Nanobody substitutions against a bacterial histidine phosphatase family protein

Target, a bacterial histidine phosphatase family protein: MSRTLYLLRHGQTRYNAELRLQGRCNSELTAKGEAQALAMGASLAKLLAEPADWTLYASPLGRARQTAERVCQQLGLDQARIVWDERLVELGMGEWESRRVPELLAAHPELDLEQPDWYLQAPEGESFQSIQGRALSWLQDERIAERAIVVSHGLFGAMLRGAYADLDYTTTWLQELPQDAFFKLSGGRIERIPC

Starting nanobody: DVQLVESGGGLVQPGGSLRLSCAASGFTSSDYEMGWFRQAPGKEREFIGAILWDTGDAYYAISERGRFTISRDNSKNTLYLQMNSLRPEDTAVYYCAADDPSSYFGIPRGGAKYWGQGTLVTVSS

Modelled complex:
Amino acid sequence: MSRTLYLLRHGQTRYNAELRLQGRCNSELTAKGEAQALAMGASLAKLLAEPADWTLYASPLGRARQTAERVCQQLGLDQARIVWDERLVELGMGEWESRRVPELLAAHPELDLEQPDWYLQAPEGESFQSIQGRALSWLQDERIAERAIVVSHGLFGAMLRGAYADLDYTTTWLQELPQDAFFKLSGGRIERIPC
Amino acid sequence: DVQLVESGGGLVQPGGSLRLSCAASGFTSSDYEMGWFRQAPGKEREFIGAILWDTGDAYYAISERGRFTISRDNSKNTLYLQMNSLRPEDTAVYYCAADDPSSYFGIPRGGAKYWGQGTLVTVSS
Repeated sequence: MSRTLYLLRHGQTRYNAELRLQGRCNSELTAKGEAQALAMGASLAKLLAEPADWTLYASPLGRARQTAERVCQQLGLDQARIVWDERLVELGMGEWESRRVPELLAAHPELDLEQPDWYLQAPEGESFQSIQGRALSWLQDERIAERAIVVSHGLFGAMLRGAYADLDYTTTWLQELPQDAFFKLSGGRIERIPC
Repeated sequence: DVQLVESGGGLVQPGGSLRLSCAASGFTSSDYEMGWFRQAPGKEREFIGAILWDTGDAYYAISERGRFTISRDNSKNTLYLQMNSLRPEDTAVYYCAADDPSSYFGIPRGGAKYWGQGTLVTVSS
């Protein structure tokens, strides 16, 4: 692939801090999440010689919107130019959305957090085929710019990285989901950039 | 900086009990998550359970069978692991770990930002 992507997860949210699963429901960035969003933007500003040559794509979910706006601020980019893409939303978690992980474990004694793909067990949740399909659709879309910044989520980001690097199923799910680092995807490789 | 120091490991007979402690220092706020892991000889590191420090809410790995309880003492800035009905297969080095609350200690990814050096628990007759 000739494309270069910087892939960012949104900053910490209130639900992250409360151990609540989010999926398609939203909570706002915490003060820490705001700082993380600004730090990712500042780190990108040091890496990009010409920020204006880059297109920012973002999930329309509020926490990704808040993060993308902070990144635009640090890059000196007009946030009206953000390209919202529904394919970039988080894994749908259905009935588990807004539920605290401790509560889920109490209600579901069979739930094994050590299984790499445990999120897929959510009733009414998104299938693996659906989230993988969204990642492939986005990566294969010829309309996506050759210099792209992507602000998305933890699990979708792992799926996108897995598809990009042709990782097997288990390896894809085992990837880290940082909020204090982001990834550069180029030349078929993934580079972790701490901030 | 953040430091985690485990204590309370040792030799215990099968069926016995042991309480591990993890003294924590260097945190600038209470919005972190702490947890326990163990690593038996020749095996991969295994998640035991975690607690959100601010609220005291805990969760556990499915392999935990109600024999282990995680608690904390805010006044001593100390995390505890109470282990009951110990078996020889519980023999391992036990680690205290800490990270941001949304990390789930990298389950199943097996990681945390801060680690203690571990305390050895040997269950043997």

The site is a patchwork of loops and helices. The binder's CDR1 touches target L19, its CDR2 lies against target L19, R100, P102, L105 and L113, and its CDR3 reaches target N16, L21 and Y119, with salt bridges to target K32 and D180. Numbering runs sequentially along each chain and follows no antibody scheme.

Nothing here is measured in a laboratory: structures and outcomes alike are computed. Each mutant is built on the current lead, initially the starting nanobody, and compared with it. All substitutions are in the binder.

1. How should a mutant with L to M at position 52 and A to W at position 58 rank against the current lead? In CDR2, L52 rests on target L19, and A58 grazes target P102. Result: Far below it in predicted binding, so the lead stays. No reliable pose emerges. The bulky tryptophan may disturb the loop, but no contacts are available to check this.

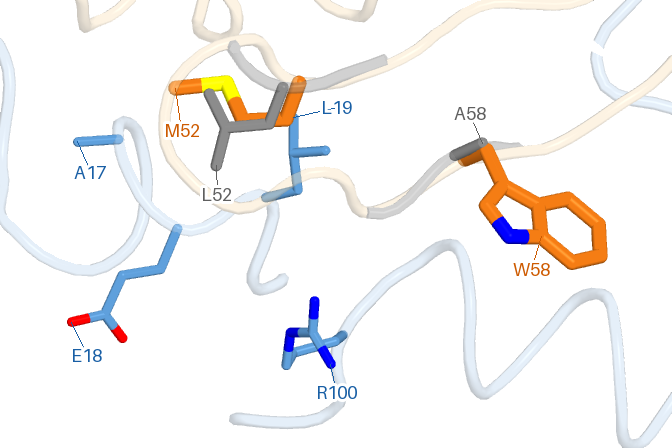
L to M at position 52 and A to W at position 58 near target L19 and R100, with old side chains gray, new ones orange and target residues blue. Each close-up shows one of several predicted models, with close polar atoms joined by dashes; a bond that most other predictions lack is treated as absent in the text.

2. How do D to Y at position 31 and S to Y at position 102 affect the favourability of binding? D31 in CDR1 brushes target K32, while S102 in CDR3 touches target N16 and hydrogen-bonds to target Q179. Result: Predicted favourability drops sharply, and neither substitution is kept. The binder cannot be placed with confidence, perhaps because a large ring does not fit at one or both positions.

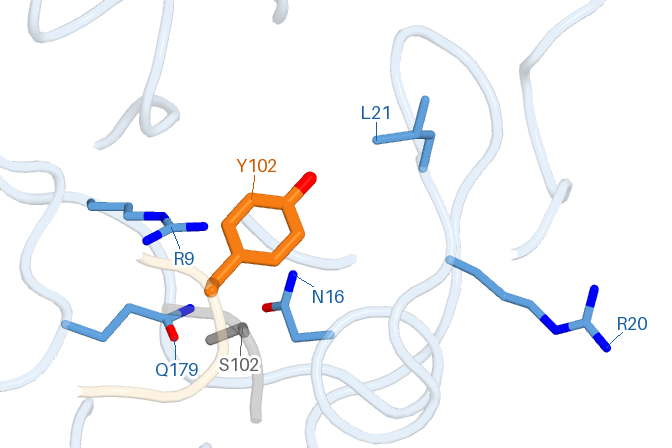
S to Y at position 102, with target R9, N16 and Q179.

3. Do F to S at position 105 and P to V at position 108 make the association less stable? In CDR3, F105 has no consistent partner, and P108 only skims target L113, E114 and L174. Result: No, the modelled association becomes far more stable, and this mutant is now the current lead. S105 hydrogen-bonds to target W118 and Y119, and V108 sits against target L113. Binder S103 gains a hydrogen bond to target N16, while binder S102 loses its bond to target Q179. Removing an idle ring and a rigid proline may let the loop settle more closely.

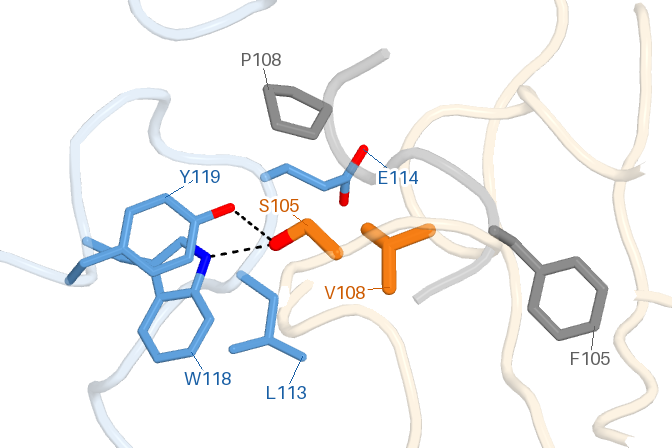
F to S at position 105 and P to V at position 108 near target L113, W118 and Y119, with the old binder overlaid on the new pose.

4. Are E to M at position 33 and Y to W at position 104 likely to hurt the interaction? E33 in CDR1 touches target L19. Y104 in CDR3 nestles among target L21, M93, Y119, L155 and L177. Result: Yes, the predicted harm is large, and the lead is unchanged. M33 still touches target L19, but W104 lies against target L19, V101 and L113. Tryptophan may be too large for the mostly hydrophobic pocket that holds tyrosine.

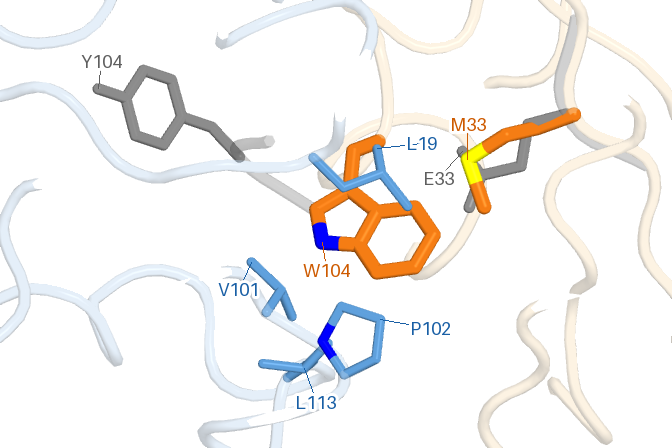
E to M at position 33 and Y to W at position 104 near target L19, V101 and L113, with the old binder overlaid on the new pose.

5. Is there any binding penalty from P to L at position 101 and V to F at position 108? These CDR3 residues contact target A17 and L113, respectively. Result: Yes, a heavy predicted penalty, so both are dropped. L101 adds a backbone hydrogen bond to target Q12, and F108 spreads over target V101, L113 and W118. However, binder D31 loses a salt bridge to target K32, and binder S103 its bond to target N16. The added bulk may push polar partners apart.

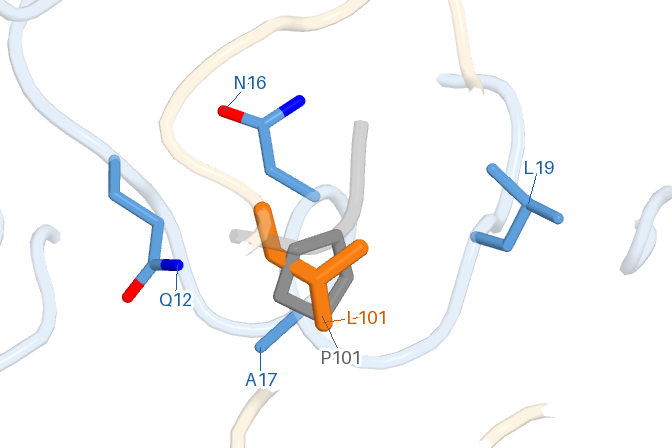
P to L at position 101, with target Q12, N16 and A17.

6. Is binding preserved with S to F at position 105 and V to A at position 108? In CDR3, S105 bonds to target W118 and Y119, and V108 leans on target L113. Result: No, predicted binding is greatly reduced, and the lead stands. F105 trades the hydrogen bonds for contact with target L19, V101 and L113, while A108 still reaches target L113. Both designs carrying F105 trail this lead by far, which casts suspicion on the ring, although both also lack V108.

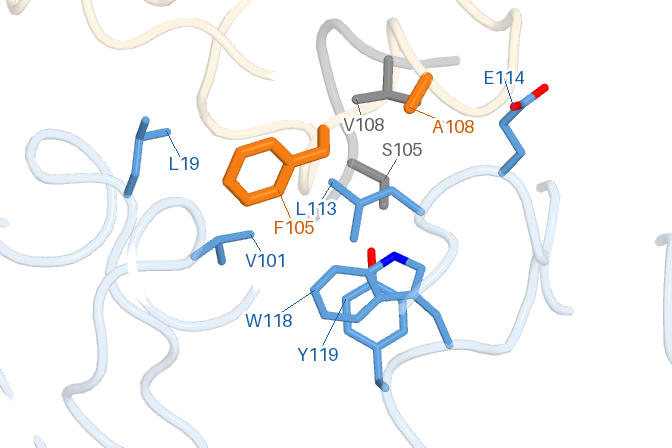
S to F at position 105 and V to A at position 108, with target L19, V101, L113, W118 and Y119.

7. Where should S to D at position 103 with R to M at position 109 rank? In CDR3, S103 hydrogen-bonds to target N16 and the backbone of target R20, and R109 to the backbone of target Q115, P116 and W173. Result: Below the current lead in predicted binding, so it is set aside. D103 forms a salt bridge with target R9, but M109 makes only glancing contacts, and binder Y104 loses target Y119 and L155. Methionine's side chain cannot donate arginine's hydrogen bonds, and the new bridge apparently fails to cover the losses.

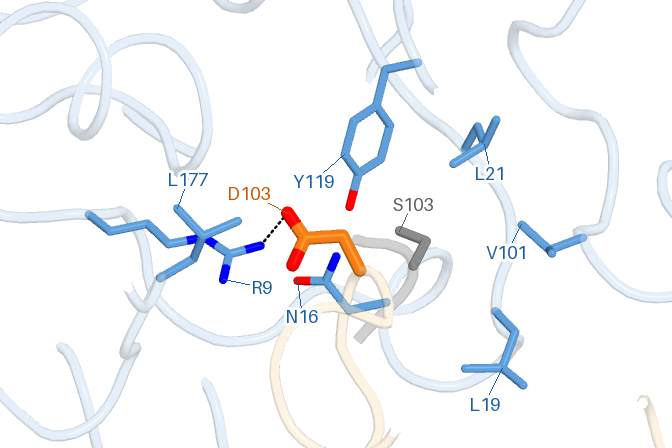
S to D at position 103, with target R9, N16 and L21.

8. What happens to the favourability of binding with P to A at position 101 and S to D at position 102? In CDR3, P101 rests on target A17, and S102 lightly touches target R9, N16 and L19. Result: It is predicted to go up, and this mutant becomes the current lead. A101 keeps target A17 and adds a backbone hydrogen bond to target Q12. D102 forms a salt bridge with target R9, plausibly turning an underused position into a charge match, though either substitution could contribute.

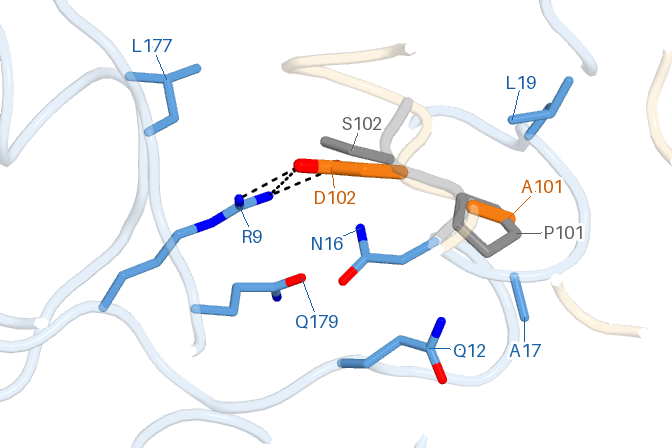
P to A at position 101 and S to D at position 102, with target R9, Q12 and A17.

9. Do D to I at position 31 and D to E at position 102 destabilise the association? D31 in CDR1 has a salt bridge with target K32, and D102 in CDR3 has one with target R9. Result: Yes, it is predicted to be far less stable, and the lead is retained. There is no trustworthy pose to inspect. Isoleucine removes one charge and glutamate extends the other, so both bridges may suffer.

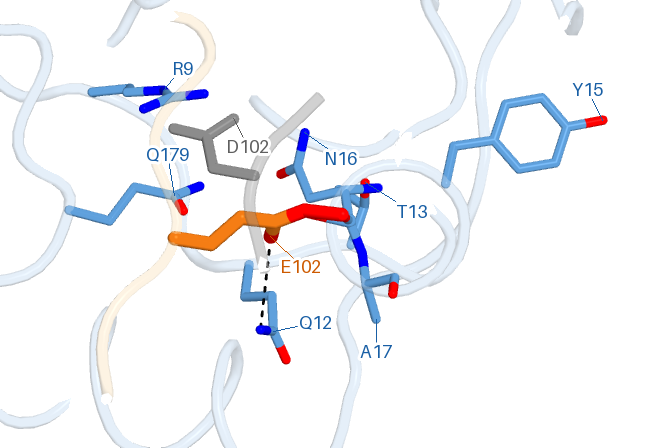
D to E at position 102, with target R9, N16 and Q179.

10. Would you expect Y to I at position 59 and Y to F at position 104 to hurt the interaction? Y59 in CDR2 covers target L105 and L113. Y104 in CDR3 fills its pocket and hydrogen-bonds to the backbone of target Q22 and G23. Result: No, the predicted interaction stays about the same, and the lead is not replaced. I59 contacts target P102 and L105, F104 shifts to target L19, and binder D102 gains a hydrogen bond to target N16. The contacts do not explain why leaving the pocket costs so little.

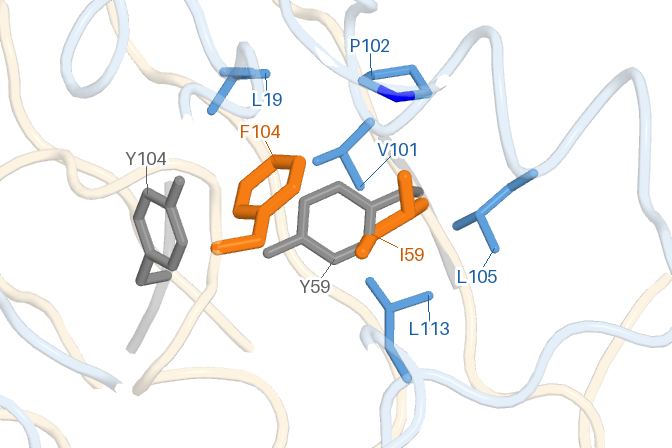
Y to I at position 59 and Y to F at position 104 near target L19, P102 and L105, with the old binder overlaid on the new pose.

11. Do D to N at position 57 and R to F at position 109 carry a binding penalty? D57 in CDR2 pairs with target R100, and R109 in CDR3 hydrogen-bonds to target Y119 and the backbone of target W173. Result: Yes, a penalty is predicted, and neither is carried forward. N57 finds no lasting partner, while F109 lies on target E114, P116 and L174. That packing probably cannot replace the lost salt bridge and hydrogen bonds.

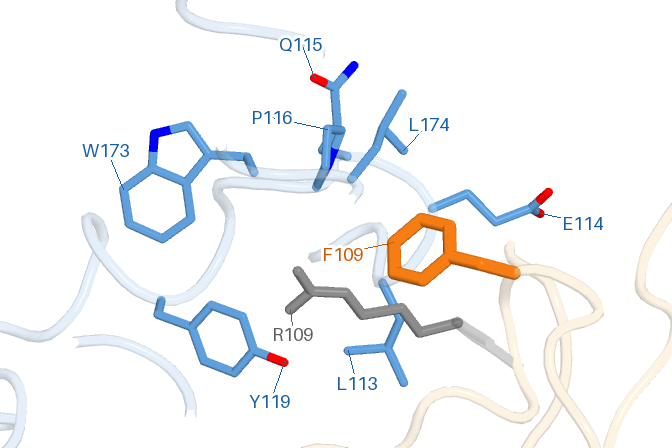
R to F at position 109, with target E114, P116, Y119, W173 and L174.

12. Does binding hold up with A to P at position 101 and G to F at position 111? In CDR3, A101 touches target A17 and bonds through its backbone to target Q12, while G111 has no regular contact. Result: Predicted binding is preserved and improved, making this the current lead. P101 keeps target A17 but gives up the backbone bond, and binder D31 now bonds to target Q12. F111 lies against target Q175 and E176. Covering this extra surface is a likely benefit, though it is not tested alone.

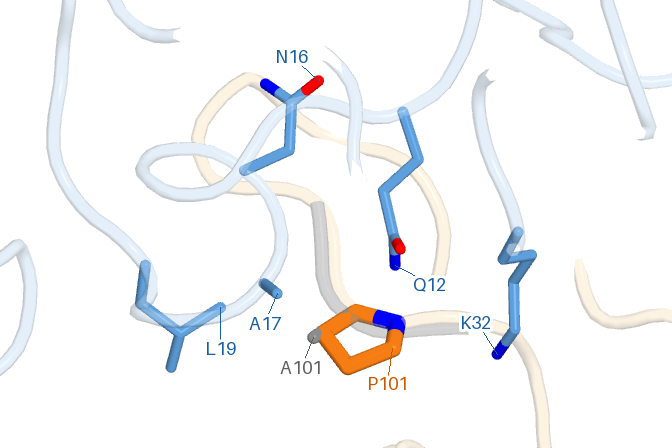
A to P at position 101, with target Q12, A17 and K32.

13. How should D to E at position 100 with F to Y at position 111 be ranked? In CDR3, D100 forms a salt bridge with target K32 but sits near the like-charged target D180, and F111 touches target Q175 and E176. Result: Below the current lead in predicted binding, so the lead remains. E100 hydrogen-bonds to target Q36 and Y111 to the backbone of target L174. The bridge from position 100 disappears, and binder D31 loses its bond to target Q12, losses that may outweigh the gains.

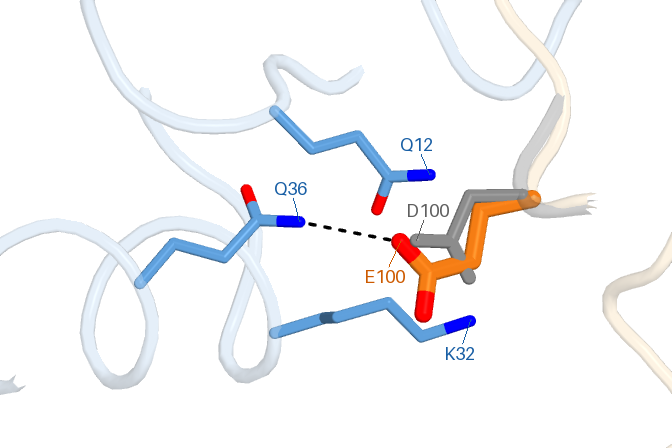
D to E at position 100, with target Q12, K32 and Q36.

14. How is the favourability of binding affected by D to Q at position 100 and S to L at position 105? In CDR3, D100 pairs with target K32 close to target D180, and S105 now only grazes target Y119 and L177. Result: It is essentially unaffected in the prediction, and the lead is kept. Q100 hydrogen-bonds to target Q36 and Q179, and L105 meets target V101, L113 and W118. These contacts, with less charge repulsion, may offset the lost salt bridge.

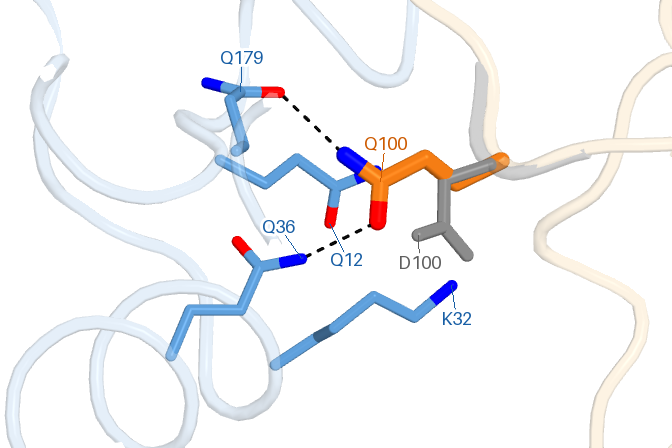
D to Q at position 100, with target K32, Q36 and Q179.

15. Is the association less stable with D to E at position 57 and Y to V at position 59? In CDR2, D57 pairs with target R100, and Y59 lies across target L105 and L113. Result: Yes, modelled stability falls, and the lead stays. E57 keeps the salt bridge, and V59 touches target P102 and L105 but misses target L113. Isoleucine also misses it in mutant 10 with no net cost, so the cause may include wider shifts, such as binder D31 losing its bond to target Q12.

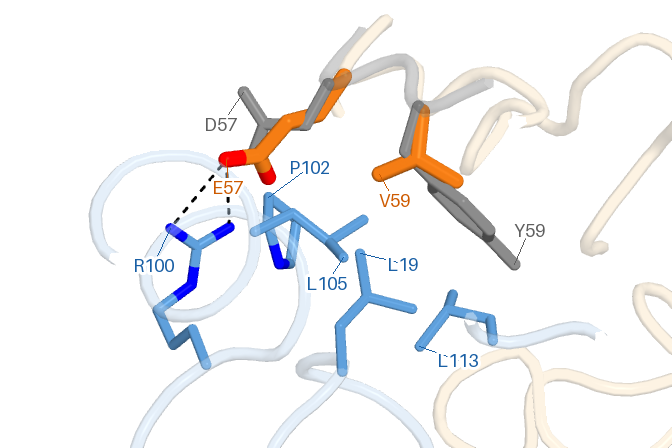
D to E at position 57 and Y to V at position 59, with target R100, P102, L105 and L113.

The best design overall is mutant 12, predicted to bind far better than the start: DVQLVESGGGLVQPGGSLRLSCAASGFTSSDYEMGWFRQAPGKEREFIGAILWDTGDAYYAISERGRFTISRDNSKNTLYLQMNSLRPEDTAVYYCAADDPDSYSGIVRGFAKYWGQGTLVTVSS

Its interface is modelled with confidence. It differs from the start only in CDR3: S to D at position 102, F to S at position 105, P to V at position 108 and G to F at position 111.

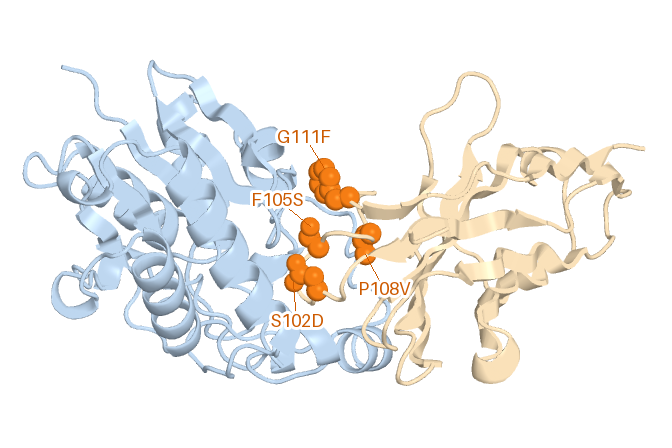
The final complex, with the target pale blue, the binder pale orange and side chains that differ from the start as orange spheres.

What, then, does this target want from a binder? Because the substitutions come in pairs, each preference is an inference. The predictions favour matched charges: binder aspartates at 31 and 100 facing target K32, at 57 facing target R100 and at 102 facing target R9. They also favour binder S103 and R109, which hydrogen-bond to the target's backbone. For packing, they favour binder L52 on target L19, Y59 on target L105, proline or alanine at 101 on target A17, Y104 among target L21, Y119 and L155, V108 on target L113, and F111 on target Q175 and E176.

The predictions tolerate binder I59 with F104, and Q100 with L105, so neither the hydroxyl at 104 nor the charge at 100 appears indispensable. They disfavour mutants that put large rings at binder positions 58, 102, 105 or 108, place tryptophan at 104, replace D31 or R109, or lengthen an interface aspartate to glutamate. New contacts alone do not ensure better predicted binding, so weigh each against what it displaces.